A methionine on one helix of the target lies at the heart of this site, surrounded by leucines and aromatic rings from the binder. The target is a Crp/Fnr family transcriptional regulator from Bauldia, possibly a single domain of it, and the binder is a 64-residue miniprotein.

Target: MNGVIEDGIAAAMGRAGVPVRTYHQGAVVFVKDDEADCAYVVKTGRVEIREKGRVLESIGPGEIFGEVGMIDRGRRSASAVAIEPTEVHMIDREAFDRLVRGDAEFSLAIMRDLARRLRSMNAHQSPPTGLPLAPGLGGRRSAG

Starting binder: PPPPPPGSYEAKMREVRRNFTRLLRDLYDRNIADLKGIAPASELDDFRRVIEFNEAIDAAQAAQ

Co-folded model of the target and the binder:
């Protein structure tokens, strides 16, 4: 029996029958301020989320990106660039809404990805002089 | 301290965190009944902890 990581989101992509699209190294998947009409799951390769030359996130196989604009119905908040040859599953709004409403395994896969991203962001936050009030450290004896 | 300027890296990261947190909360609340049948209880508790921690950060930042 398998049960490996790919069962969740890979299985959901197969069930939904969403198309695969390819990008060469250096290709732009979307640009900041574009309308967000679809989300993507990396099948192979790697995508960076960038703003003004800064890398905000690095997205590998089995991971979703572009999903925030699907939920907020907003514009892309950053650009997405393939940094190597990359294949993605392309999930348009209708497919995304269908999967979220009708596939708890898809939702679980998205939840796992979001939790991982949030934990990563929190880890990178810790270093700035560790807020005196940071959990477990809280500038023990000085308020300042 | 004043909130970060719009468009700055810090403002962007705050926005990203807030959006991810909202999505995770929505998915958790919407699916919790079904998730109890497909994910371990410890993982569901972990989602709750991640959500609550980040909601607290968002609330503290909004109060600035």
């Amino acid at each position: 029996m398998n049960g490996v990581i790919e069962d969740g989101i890979a299985a959901a992509m197969g069930r939904a029958g969403v198309p695969v699209r390819t990008y060469h190294q250096g290709a732009v998947v979307f640009v900041k301020d574009d309308e967000a009409d679809c989300a993507y799951v990396v099948k192979t390769g790697r995508v960076e989320i960038r703003e003004k030359g800064r890398v905000l996130e690095s997205i590998g196989p089995g991971e979703i990106f572009g999903e925030v604009g699907m939920i907020d119905r907003g514009r892309r908040s950053a650009s997405a660039v393939a940094i190597e040859p990359t294949e993605v599953h392309m999930i348009d709004r209708e497919a995304f809404d269908r999967l979220v409403r009708g596939d708890a395994e898809f939702s679980l896969a998205i939840m796992r990805d979001l939790a991982r991203r949030l934990r990563s962001m929190n880890a990178h936050q810790s270093p700035p002089t560790g807020l005196p009030l940071a959990p477990g450290l809280g500038g023990r004896r000085s308020a300042g | 301290p004043p909130p970060p300027p719009p468009g700055s890296y810090e403002a962007k990261m705050r926005e990203v965190r807030r959006n991810f947190t909202r999505l995770l909360r929505d998915l958790y609340d919407r699916n919790i009944a079904d998730l109890k049948g497909i994910a371990p209880a410890s993982e569901l508790d972990d989602f709750r902890r991640v959500i609550e921690f980040n909601e607290a950060i968002d609330a503290a930042q909004a109060a600035q």

That methionine, M111, meets L24, L27, Y28 and L35 of the binder's first helix and F47 of its second. All structures here are computed, as is every verdict on whether binding rises, falls or holds. Each mutant is compared with the parent, the best design up to that point.

## Mutant 1: E15R

Computed against the starting binder, E15R is positive for binding. In the first helix, E15 has no lasting contact with the target, whereas R15 forms a salt bridge with target D72. Reversing the charge near this aspartate plausibly helps, although new contacts also appear elsewhere. This mutant becomes the parent.

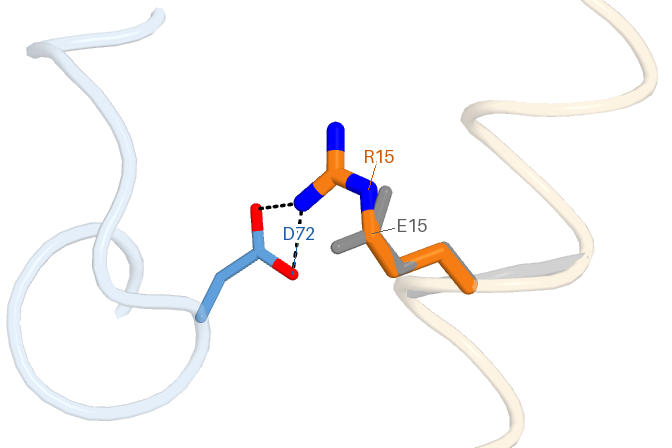
E15R beside target D72, with the old binder overlaid on the new pose, the old side chain gray, the new one orange and target residues blue. In every panel, a dashed line is a polar contact in that particular model; some don't hold up in repeat predictions, and the text doesn't count them.

## Mutant 2: R49F

In the modelled complex, R49F is affinity-neutral. The arginine, in the second helix, rests against target P135, while the ring lies along P132, L133 and A134. Binder F53 loses its hold on the latter two, so one contact may simply replace another. R49 stays.

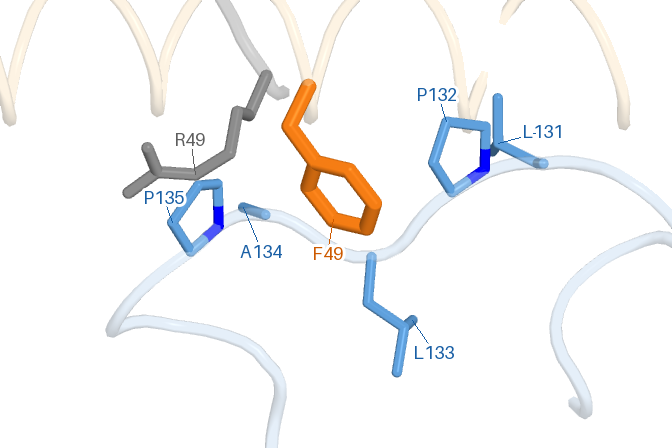
R49F with target residues L131 through P135.

## Mutant 3: R15M

Carrying R15M, the binder is predicted to bind worse than the parent. Methionine is long but uncharged, and the bridge to target D72 disappears. Since both glutamate and methionine trail arginine, positive charge seems to be what counts here. R15 stays.

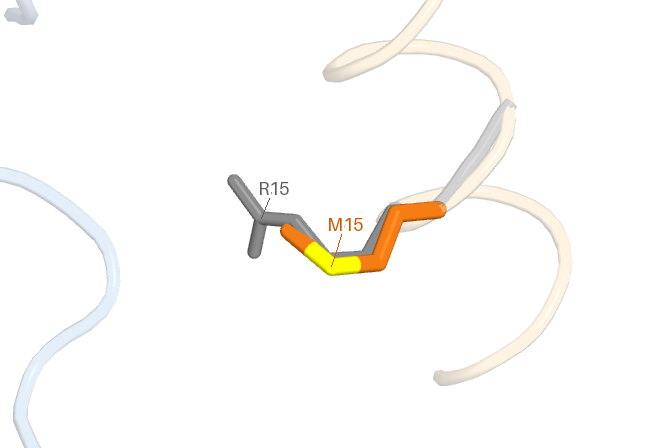
R15M, with the old binder overlaid on the new pose and no target residue near enough to draw.

## Mutant 4: A60V

Predicted binding after A60V is reduced. Late in the second helix, alanine touches target P128, but the larger valine finds no stable partner. Its branched side chain may suit the helix or this close approach less well. A60 stays.

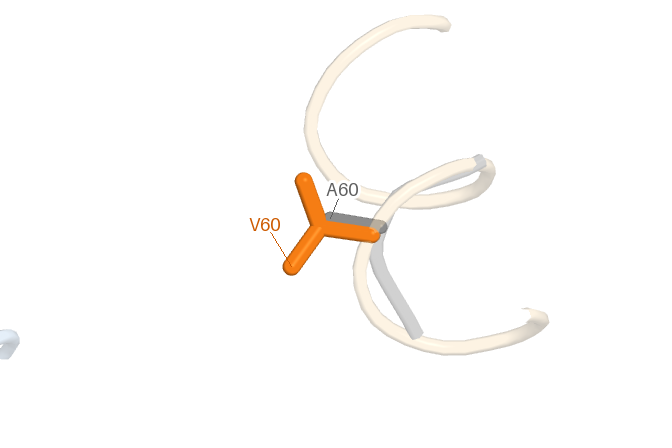
A60V, with the old binder overlaid on the new pose and no target residue within drawing range.

## Mutant 5: F47Y

F47Y computes as flat for binding. Either ring sits against target L108, M111, R112 and A115, so the patch appears to accommodate a hydroxyl without rewarding it. The parent keeps F47.

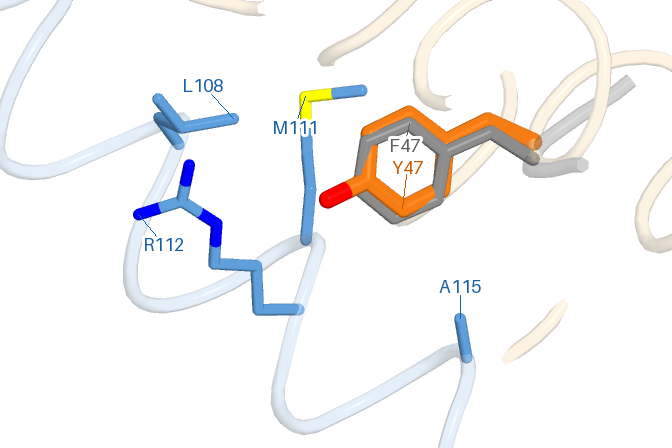
F47Y among target L108, M111, R112 and A115.

## Mutant 6: F53E

F53E is expected to leave affinity about the same. In the second helix, phenylalanine touches target N122, P127, L133, A134 and P135, and glutamate keeps none of these. Extensive contact can evidently be worth little, perhaps because this stretch of the target is mobile. F53 stays.

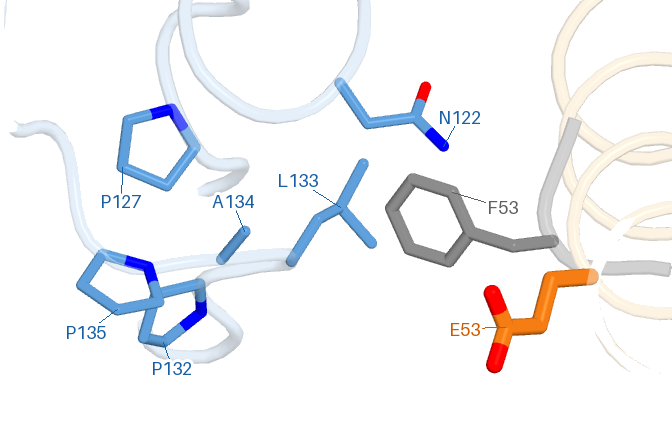
F53E with target N122, P127 and P132 through P135.

## Mutant 7: D46E

With D46E, the modelled binder binds like the parent. Aspartate only grazes target R119, while the longer glutamate reaches it to form a salt bridge. Competition from water may cancel the benefit, and some contacts lapse elsewhere. D46 stays.

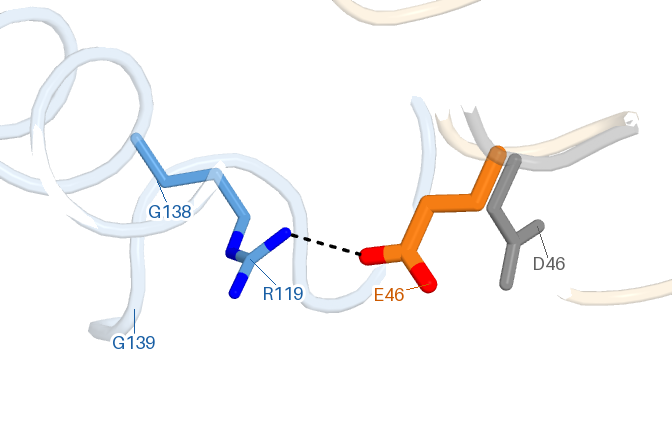
D46E near target R119, G138 and G139.

## Mutant 8: L23A

Computed binding after L23A is essentially unchanged. This first-helix leucine touches target I71 and L114, and alanine retains only I71. The bridge from binder R15 to target D72 also goes, and the contacts do not explain why these losses cost nothing apparent. L23 stays.

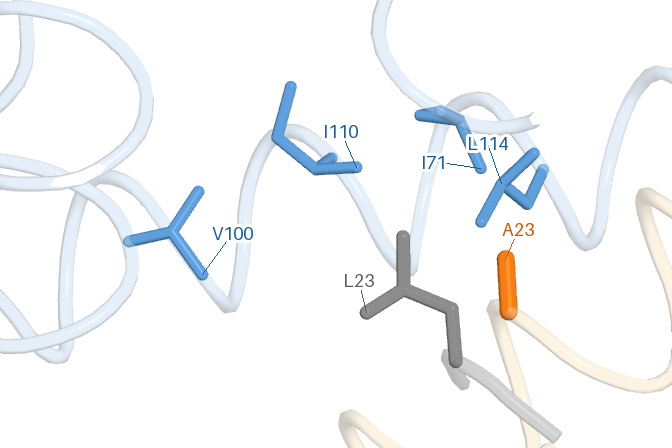
L23A with target I71, V100, I110 and L114.

## Mutant 9: N19W

Against the parent, N19W is computed to be negative for binding. The asparagine, in the first helix, hydrogen-bonds to target D72. Tryptophan instead leans on V68 and D72, and binder R15 loses its bridge. A bulky ring may be a poor substitute for polar partners around this carboxylate. N19 stays.

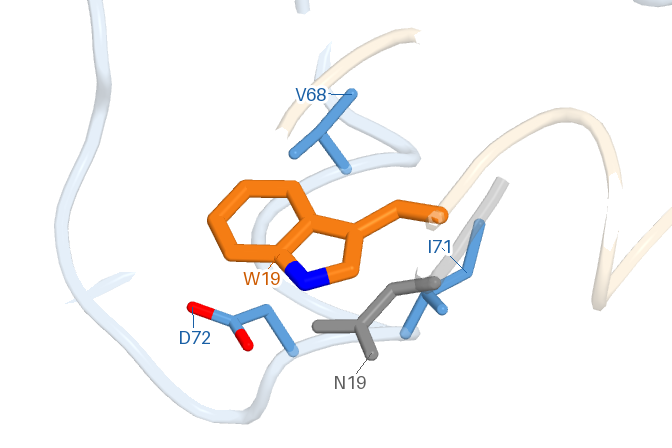
N19W beside target V68, I71 and D72.

## Mutant 10: V50I

In the predicted complex, V50I is an affinity-neutral change. Valine in the second helix meets target L118 and R119, and isoleucine extends to A115 as well. The extra carbon fits without evident benefit, and V50 stays.

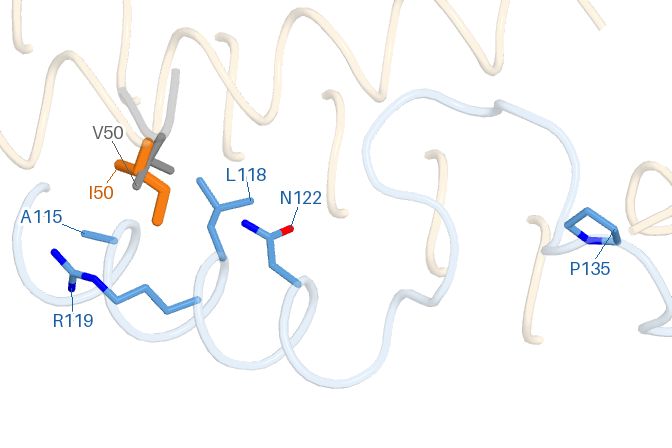
V50I with target A115, L118, R119, N122 and P135.

## Mutant 11: R17H

Carrying R17H, the binder is expected to match the parent. From the first helix, arginine touches target M121 and hydrogen-bonds to N122, whereas histidine lies against L118 and M121. The hydrogen bond seems replaceable, though a bridge gained between binder D46 and target R119 may compensate. R17 stays.

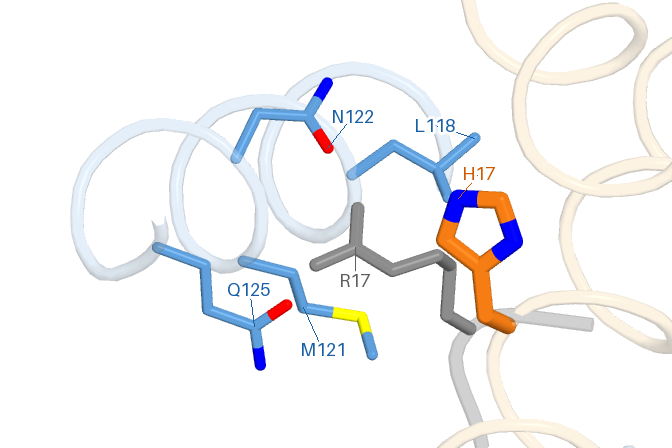
R17H with target L118, M121, N122 and Q125.

## Mutant 12: R49K

Predicted binding after R49K holds steady. Lysine preserves the charge but gives up the contact with target P135, suggesting that this contact contributes little. The parent keeps R49.

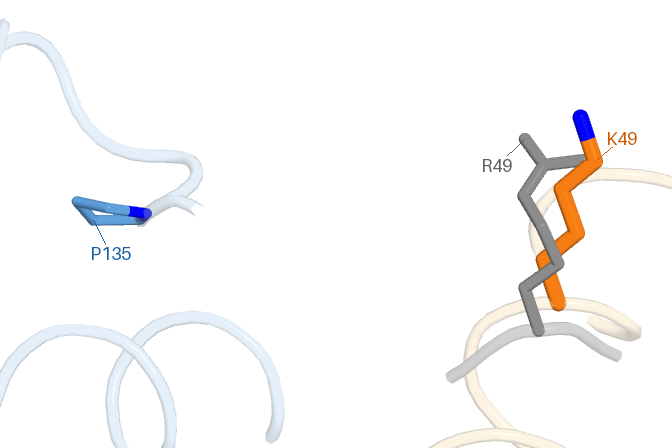
R49K near target P135.

## Mutant 13: V50A

The computed effect of V50A on binding is flat. Alanine no longer reaches target L118 or R119. With both a larger and a smaller residue tolerated, position 50 seems undemanding about size. V50 stays.

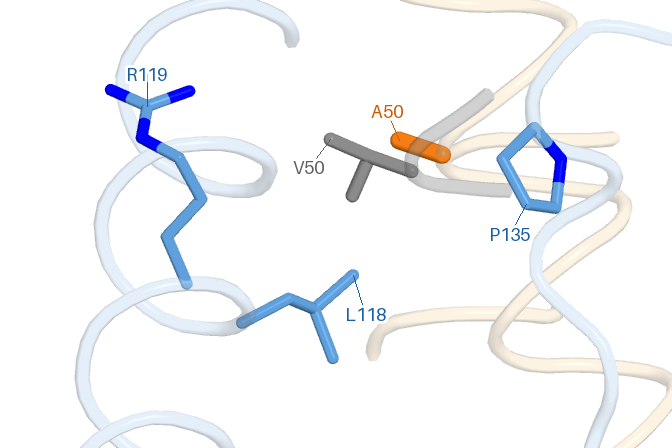
V50A with target L118, R119 and P135.

## Mutant 14: V16R

For the modelled complex, V16R is affinity-enhancing. Valine in the first helix touches target M121, while arginine reaches E57 on a strand and E67 on a helix, forming salt bridges with both. These appear to outweigh the nearby positive charge of target R117 and the loss of binder R15's bridge to D72. The new parent is E15R+V16R.

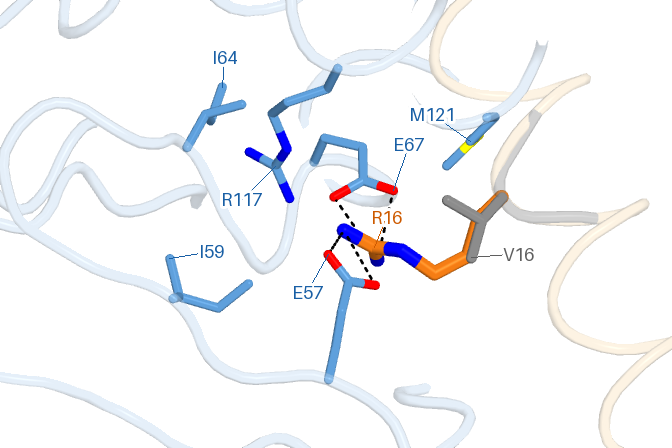
V16R with target E57, I59, I64, E67, R117 and M121, the old binder overlaid on the new pose.

## Mutant 15: F53R

With F53R, the binder is predicted to bind like the parent. The ring's contacts with target N122, P127, L133 and A134 shrink to a glancing touch on N122. Either charge is thus tolerated here, which suggests a peripheral position. F53 stays.

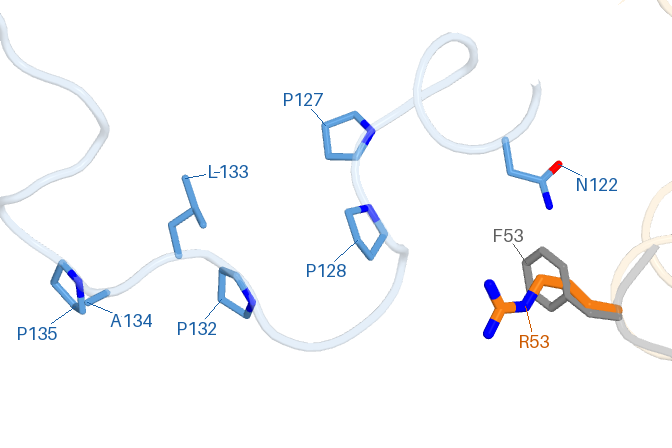
F53R with target N122, P127, P128 and P132 through P135.

## Mutant 16: L35V

Modelled binding after L35V is weaker. Near the end of the first helix, leucine nestles against target L108 and M111. The shorter valine loses M111 and only skims A104 and L108, probably leaving this hydrophobic patch underfilled. L35 stays.

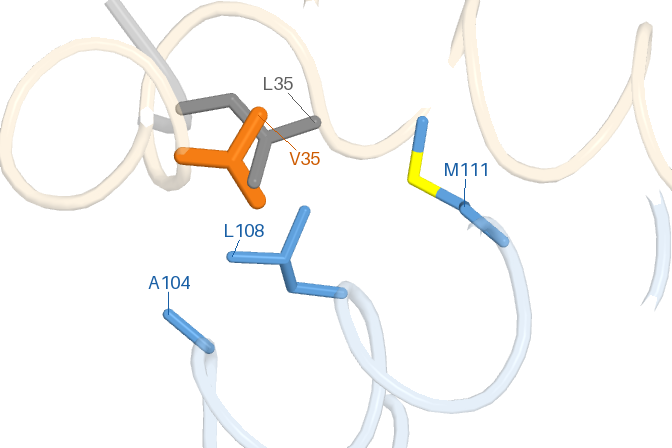
L35V facing target A104, L108 and M111.

## Mutant 17: R49Q

R49Q computes as negative for binding. Glutamine keeps only a faint contact with target P135. Lysine lost that contact without penalty, and uncharged phenylalanine was also tolerated, so neither contact nor charge alone explains this result. R49 stays.

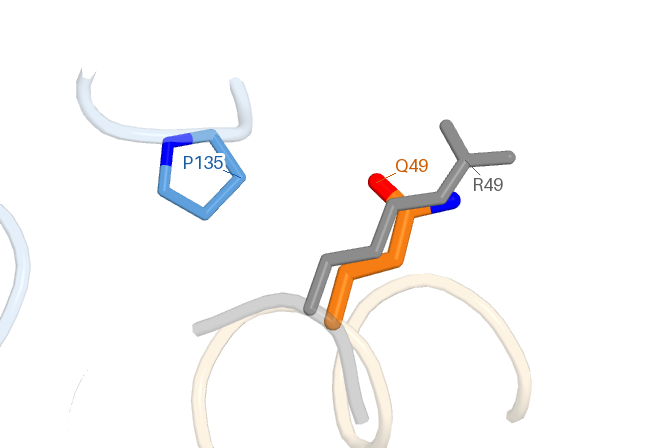
R49Q near target P135.

## Mutant 18: E43M

In the modelled complex, E43M reduces affinity. Early in the second helix, glutamate forms a salt bridge with target R112, whereas methionine merely brushes L108 and R112. The missing charge pair is a likely cause, though binder R16 also loses its bridge to target E57. E43 stays.

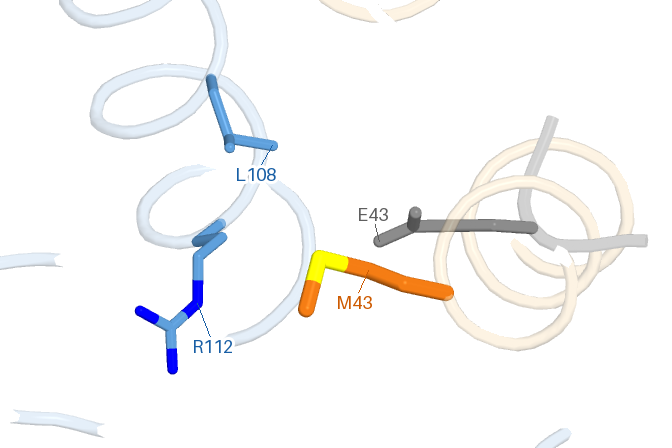
E43M beside target L108 and R112.

## Mutant 19: F20K

Carrying F20K, the binder is predicted to bind better than the parent. This first-helix phenylalanine contacts target E67, L114, R117, L118 and M121. Lysine retains the last four and forms salt bridges with E57 and E67. It probably suits this mixed surface because its carbon chain covers nonpolar groups while its charged tip reaches the acids, despite R117 nearby. F20K is carried forward.

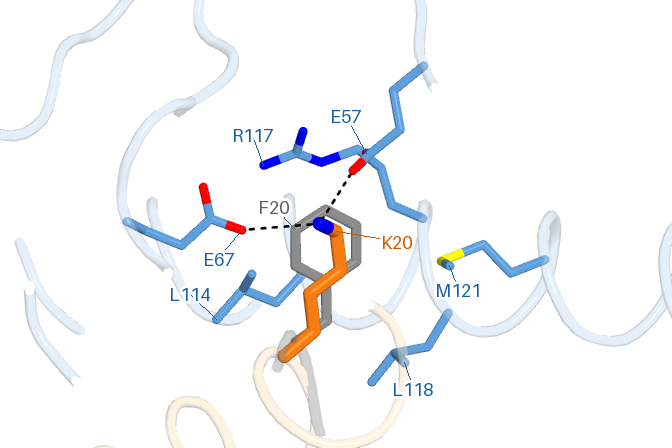
F20K among target E57, E67, L114, R117, L118 and M121.

## What the target asks of a binder

The best design is E15R+V16R+F20K, which is predicted to bind far better than the starting binder and has a confidently modelled interface.

Final binder: PPPPPPGSYEAKMRRRRRNKTRLLRDLYDRNIADLKGIAPASELDDFRRVIEFNEAIDAAQAAQ

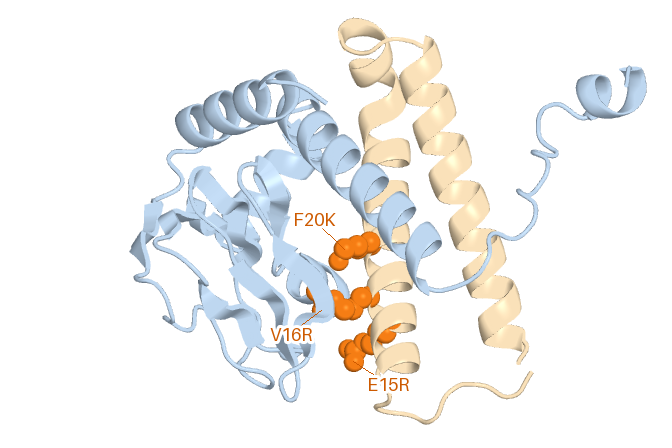
The final complex, with the target pale blue, the binder pale orange and side chains that differ from the start as orange spheres.

The predictions favor long, positive side chains facing the target's acidic patch. In the final model, binder R16 pairs with target E57, and K20 with E57 and E67. Arginine is also the best residue tried at position 15, although its bridge to D72 does not persist. At target R112 the preference reverses, favoring the binder's acidic E43.

Between these charges, the models favor hydrophobic cover for target L108, M111, L114 and A115. Binder L35 appears to need its length, and position 47 accepts either aromatic ring tested. L24, L27 and Y28 also line this surface, but their importance is untested.

Binder positions 17, 23, 46, 50 and 53 tolerate the substitutions tried, with no predicted gain. The predictions argue against shortening L35, putting methionine at 15 or 43, adding bulk with tryptophan at 19 or valine at 60, and placing glutamine at 49. Overall, they favor matching the target's charges while keeping its central methionine covered.